Side-chain substitutions in a minibinder against 8-oxo-dGTP diphosphatase

The target is 8-oxo-dGTP diphosphatase from Acholeplasmatales, or possibly one domain of it.

Target sequence: MEFIYTLAFIKRNNEILMMNRLKQPWKGMWNGIGGKRHRNETPLDCILREIKEETGININLDQIKDKGLCTWNKDFTAQDSGLHLFLVNLDNDFTYQTPVATDEGIIEWKSIEWLVDKDNLGVSYNIPYFLENVCFNEKRYHYHCTFDGNILAKVEVEEI

Starting binder sequence: GRRRIVFEAPNADAPDGRARLTVPMPESIDARDAAAALYQMLAAMLEASDDDDDDDDDGGFSPAQRESIQSYLQQMAAALKDEDILRRLVERQ

Predicted starting complex, target first:
Amino acid sequence: MEFIYTLAFIKRNNEILMMNRLKQPWKGMWNGIGGKRHRNETPLDCILREIKEETGININLDQIKDKGLCTWNKDFTAQDSGLHLFLVNLDNDFTYQTPVATDEGIIEWKSIEWLVDKDNLGVSYNIPYFLENVCFNEKRYHYHCTFDGNILAKVEVEEI
Amino acid sequence: GRRRIVFEAPNADAPDGRARLTVPMPESIDARDAAAALYQMLAAMLEASDDDDDDDDDGGFSPAQRESIQSYLQQMAAALKDEDILRRLVERQ
């Protein structure tokens, strides 16, 4: 089944290309690149388009991997919704200067060294875990989130 | 052996004002790695669906659902910064 949302993490060497959104409701949170599929667009077509639109980067098909999907139930009368997850591996010497200001937010490379230089309590220690889990786990996973009304009650993980 | 991580957060929609999120995992998986992966996945879900167009025909989150996810993210972030907090959230099944 193909779901409406896509999201990619774009990696170069020890850096991840991140976006900090300028618009509410998100408050300065760094995330990957993604968006909604157009009608008749595959998830892969969508994420390649979103990456090009937001960053200007053209991705070769051998550079992008399907890392699985995250789904969630809707109201008891609706089908599940979800998003498709992708990892992009660029050449270690790929040239893309940051920061870049866009209509969607600010794009910037973030590195492991940046985490070390900010060893006070203000730096999220979980950035290396994002890199490790998404970037180096070769398996694909389906994360299914179960809402009980408005409350997220359970997350189940299955290898696919 | 199986374990689970149980996150709890205040939530006005919950019967007792507190909601629980249960995340089952094999005992072989490091709880910190599991919490970090879940944090990233939930944050990614909110970001990917954050288009502000409120189109309900294909699966965005309601404001209350977003609030529920956000409240767990705050607790996850705290647990990721403090191993003692994280350890207290892990239960055997």

Every structure described here, and every gain, loss or lack of change in binding, is computed rather than measured.

The first round makes the substitution I69L in the binder's second helix, where the isoleucine rests against target F147. Predicted binding is much weaker, and the variant cannot be placed reliably on the target. Leucine is as large and hydrophobic as isoleucine but branches farther from the backbone, so the site may be sensitive to shape.

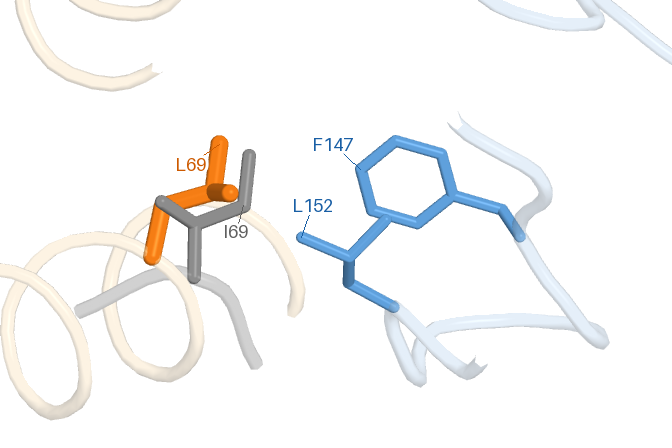
Binder substitution I69L beside target F147 and L152, with the old side chain gray, the new one orange and target residues blue. The close-ups each come from a single predicted structure, whose polar contacts are dashed; the description keeps to bonds found in a majority of the models.

The second round combines E47A, A64L, R66M and Y72S. In the binder's first helix, E47 forms a salt bridge with target R21 and touches N31. In its second, A64 meets target N150, R66 has no stable contact, and Y72 lies against target L152 and hydrogen-bonds to its backbone. The result is a large predicted loss, with no dependable binding arrangement. Removing the salt bridge or the tyrosine ring could be responsible, but neither is tested alone.

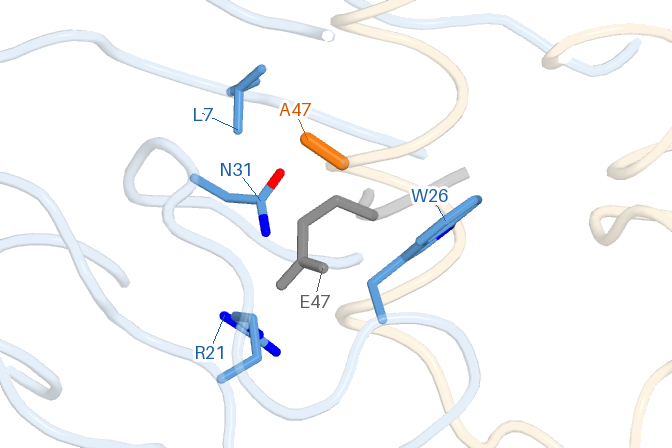
E47A with target L7, R21, W26 and N31.

The third round introduces N11Q, A37P, A48V and L80M. Binder loop residue N11 touches target I151, while the helical A48 and L80 meet target Y5 and N126, respectively; A37 has no lasting contact. The set is predicted to impair binding severely, leaving the binder's position uncertain. Proline is a plausible culprit, since at position 37 it would interrupt the first helix's backbone hydrogen bonding, though the other changes may contribute.

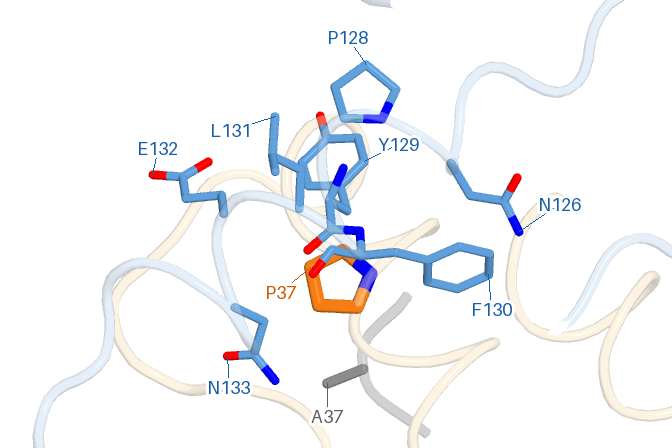
A37P overlaid on the earlier design's pose, near target N126, Y129 and F130.

In the fourth round, A43Q replaces a first-helix alanine that only grazes target W26 and N31. This variant is predicted to bind more tightly and becomes the best design so far. The glutamine itself just brushes target M29 and N31, while binder E47 gains a hydrogen bond to N31 and binder D50 loses touch with target P25. The benefit may therefore be indirect.

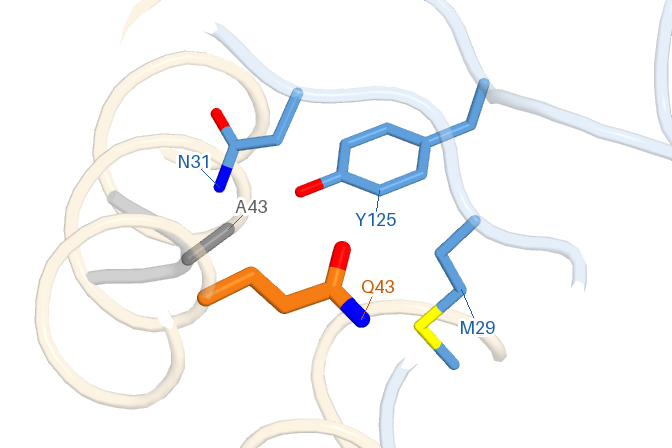
A43Q with target M29, N31 and Y125.

The fifth round tests P24I in the binder's second strand, where the proline sits against target K154. Predicted binding is stronger, and the substitution is kept. I24 touches target E156 and forms backbone hydrogen bonds with V155 and V157, and binder R2 and M25 also reach V157. Proline lacks a backbone NH, so replacing it probably lets the binder strand pair farther along the target strand.

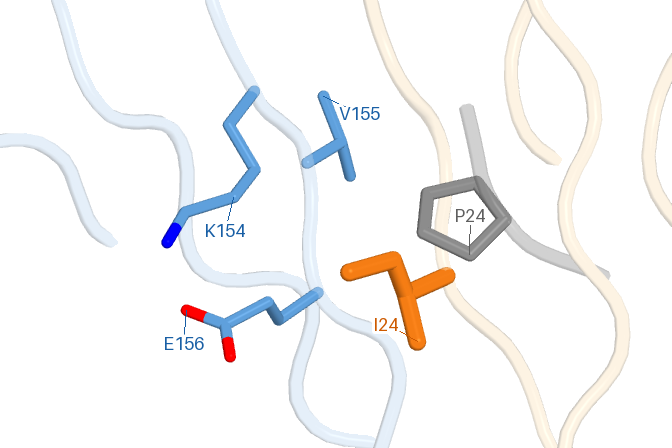
P24I with target K154, V155 and E156.

The sixth round makes T22E in the same strand, at a residue whose backbone hydrogen-bonds to target A153 and V155. Predicted binding is essentially unchanged, and T22 stays. Glutamate makes the same bonds, suggesting that the backbone matters more here than the side chain.

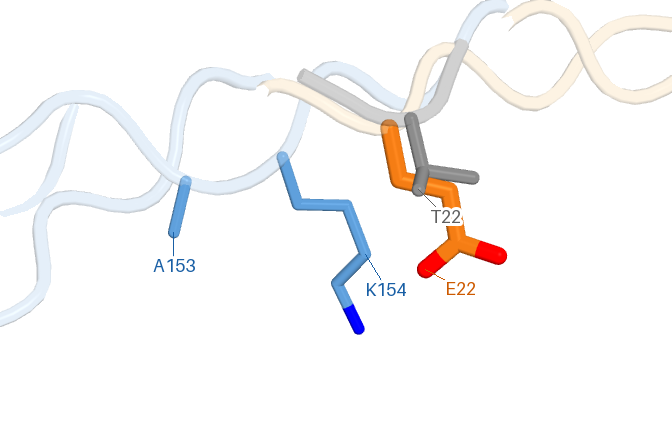
T22E with target A153 and K154.

The seventh round pairs L46N with D52A. Binder L46, in the first helix, leans on target W26, and D52, in the acidic loop that follows, has only a marginal contact with target K36. A large predicted loss follows, and no binding geometry can be assigned with confidence. A polar amide may suit the tryptophan's surroundings poorly, or the charge near the lysine may be missed; the two effects cannot be separated.

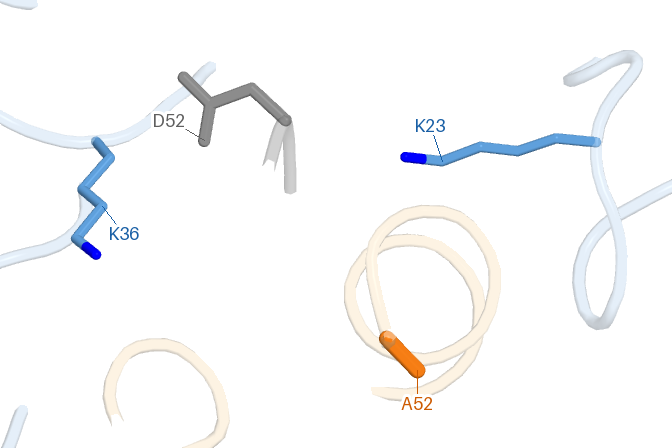
D52A overlaid on the earlier design's pose, with target K23 and K36.

In the eighth round, D51S alters another acidic-loop residue, one that skims target K23. The change is predicted to be about neutral and is not adopted. Serine makes no persistent contact, so the aspartate seems to contribute little in this design.

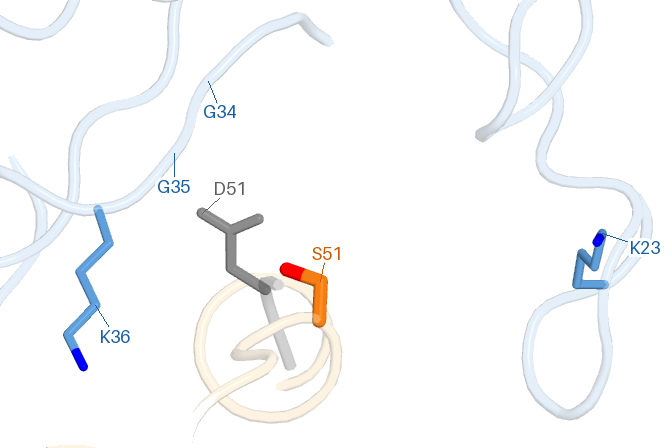
D51S with target K23, G34, G35 and K36.

The ninth round brings together A19D, R20E, A36L and D51E. On the binder's second strand, A19 touches target I151 and R20 grazes L152 and A153. Binder A36, in the first helix, meets target Y129, and D51 skims target K23. The variant is predicted to bind far more weakly. Positions 19, 20 and 36 keep their partners, and E51 lightly touches target R21 and the stretch from G34 to K36, so the contacts do not explain the loss. Acidic groups beside hydrophobic target residues, or crowding at Y129, are possible causes.

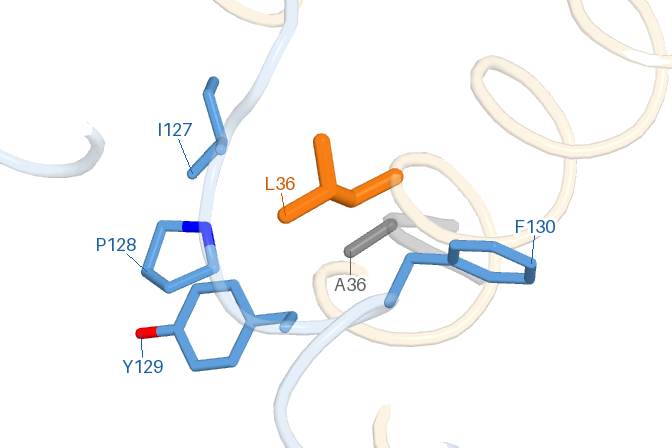
A36L with target I127, P128, Y129 and F130.

The tenth round applies Y39H, Q40F, M41L and S68N. In the binder's first helix, Y39 by now has no stable partner, Q40 touches target F130, and M41 lies against target C70, F130 and Y143. In the second helix, S68 hydrogen-bonds to the backbone of target L152. Together these are predicted to improve binding, and all are carried forward. F40 reaches target L7, F9, N126, I127 and F130, H39 meets N126, L41 adds L85, and N68 adds I151 while preserving the hydrogen bond. Binder L46 loses its contact with target W26, and binder M45 those with C70 and C145. An aromatic ring filling a largely hydrophobic pocket is an attractive explanation, although no variant isolates it.

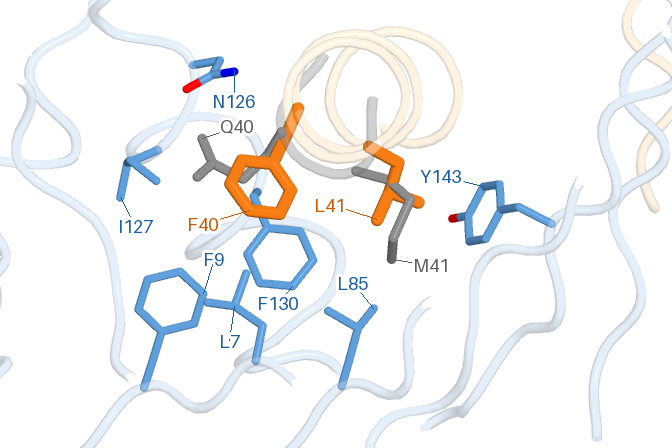
Q40F and M41L with target L7, F9, L85, N126, I127, F130 and Y143.

The eleventh round combines I24A and A48M. Besides its backbone pairing, binder I24 touches target K154 and E156, while A48, late in the first helix, contacts target Y5. The pair gives a predicted gain and is retained. A24 gives up the side-chain contacts but keeps the backbone bonds, consistent with the earlier benefit having come from removing proline. M48 extends among target Y5, P25, W26 and L83, and binder A44 gains contact with W26, though binder L41 loses L85 and F130. The long, flexible methionine may fill space that alanine leaves empty, but the credit belongs to the pair.

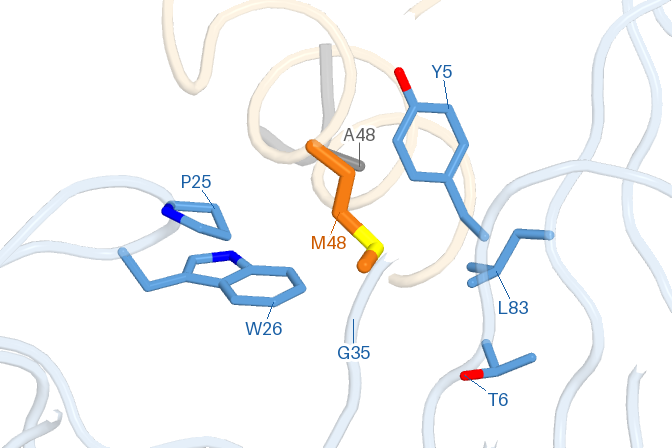
A48M with target Y5, T6, P25, W26, G35 and L83.

In the twelfth round, M45E changes a first-helix residue nestled against target W72 and F147. Predicted binding is far weaker. The glutamate finds no steady partner and the binder shifts, losing the hydrogen bond from its D13 to target N150 and the contact of its F40 with target I127. Burying a carboxylate against these aromatic rings is probably too costly.

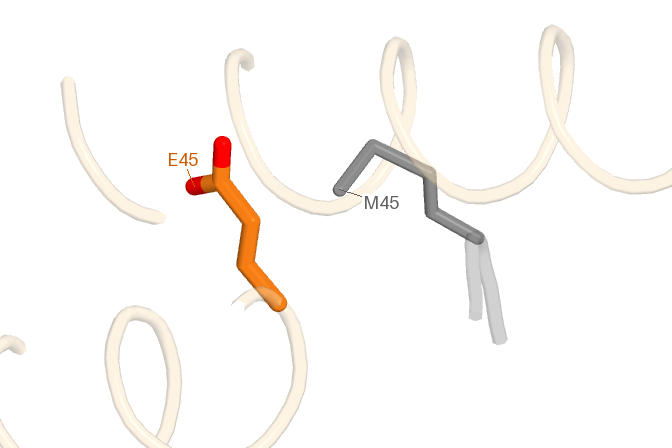
M45E with the old binder overlaid on the new pose and no target residue near enough to draw.

The thirteenth round joins L21H with I69L. Binder L21, on the second strand, lies along target L152, A153 and K154, and I69 still touches target F147. This is predicted to impair binding greatly, and the modelled complex is unreliable. Because I69L alone gave a large predicted loss in the starting design, little can be concluded about the histidine.

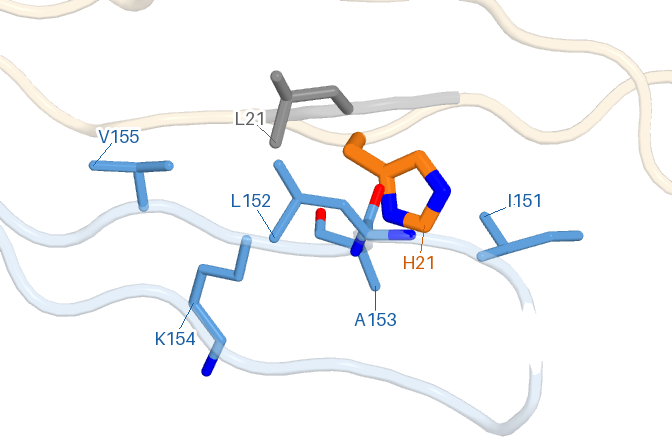
L21H overlaid on the earlier design's pose, alongside target I151 to V155.

The fourteenth round tests L38Q and E47R, both in the first helix. Binder L38 contacts target Y143 and V155, and E47 now rests against target P25 and W26, hydrogen-bonding to the latter's backbone. The outcome is a large predicted loss, without a trustworthy placement of the binder. Either a polar group at a hydrophobic contact or a charge reversal near target R21 might account for it.

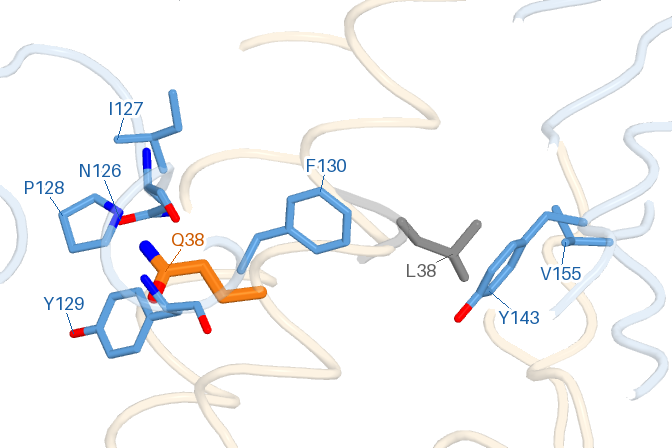
L38Q overlaid on the earlier design's pose, with target Y129, F130, Y143 and V155 among the residues drawn.

The fifteenth round makes L38M, F40I, E47V and L80Y. Binder L38 and E47 have the partners just described, F40 sits among target L7, F9, I127 and F130, and L80 touches target Y129. The variant is predicted to bind much more weakly. The binder moves, none of the new residues holds a stable contact, and binder M48 loses target P25. Hydrophobicity alone seems insufficient, though no single substitution can be blamed.

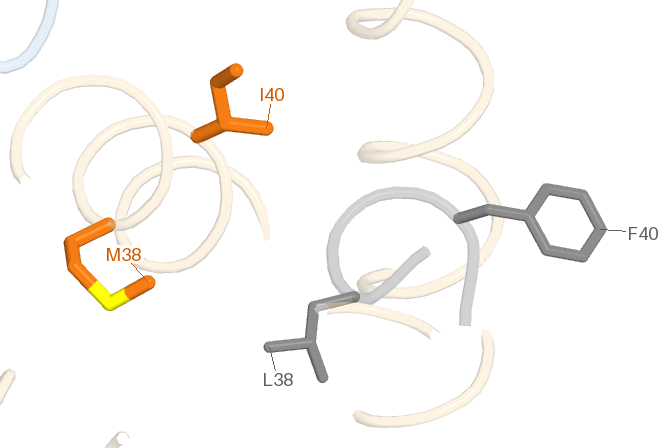
F40I and L38M with the old binder overlaid on the new pose and no target residue near enough to draw.

The best design overall is that of the eleventh round, carrying P24A, Y39H, Q40F, M41L, A43Q, A48M and S68N relative to the start. Its interface is modelled with confidence, and its predicted binding is much stronger than the starting design's.

Final binder sequence: GRRRIVFEAPNADAPDGRARLTVAMPESIDARDAAAALHFLLQAMLEMSDDDDDDDDDGGFSPAQRENIQSYLQQMAAALKDEDILRRLVERQ

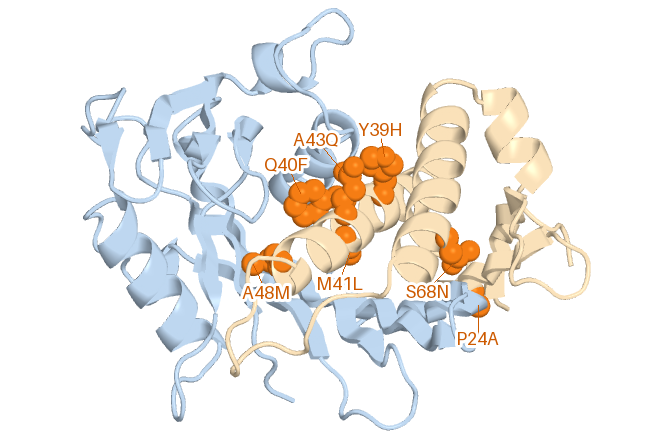
The whole final complex, with the target pale blue, the binder pale orange and side chains that differ from the start as orange spheres.

The predictions favor a binder that pairs a strand with target A153 to V157, using the backbone at positions 22 and 24. The side chains there appear flexible in identity, provided position 24 is not proline. They also favor a first helix with a fitted hydrophobic face: L38 and L41 against target Y143, an aromatic residue at 40 in the pocket of L7, F9, I127 and F130, methionine at 45 against W72 and F147, and a long nonpolar side chain at 48 between Y5 and W26. Of these, only position 45 is tested alone. The second helix contributes I69 against target F147, with N68 and Y72 hydrogen-bonding to the backbone of target L152. Polar residues suit the margins, including glutamine at 43, glutamate at 47, whose every replacement is part of a set with a predicted loss, and loop aspartates near target K36. The clearest things to avoid are a negative charge at 45 and leucine at 69; grouped substitutions give weaker warnings against proline within the first helix and polar replacements for its hydrophobic contacts.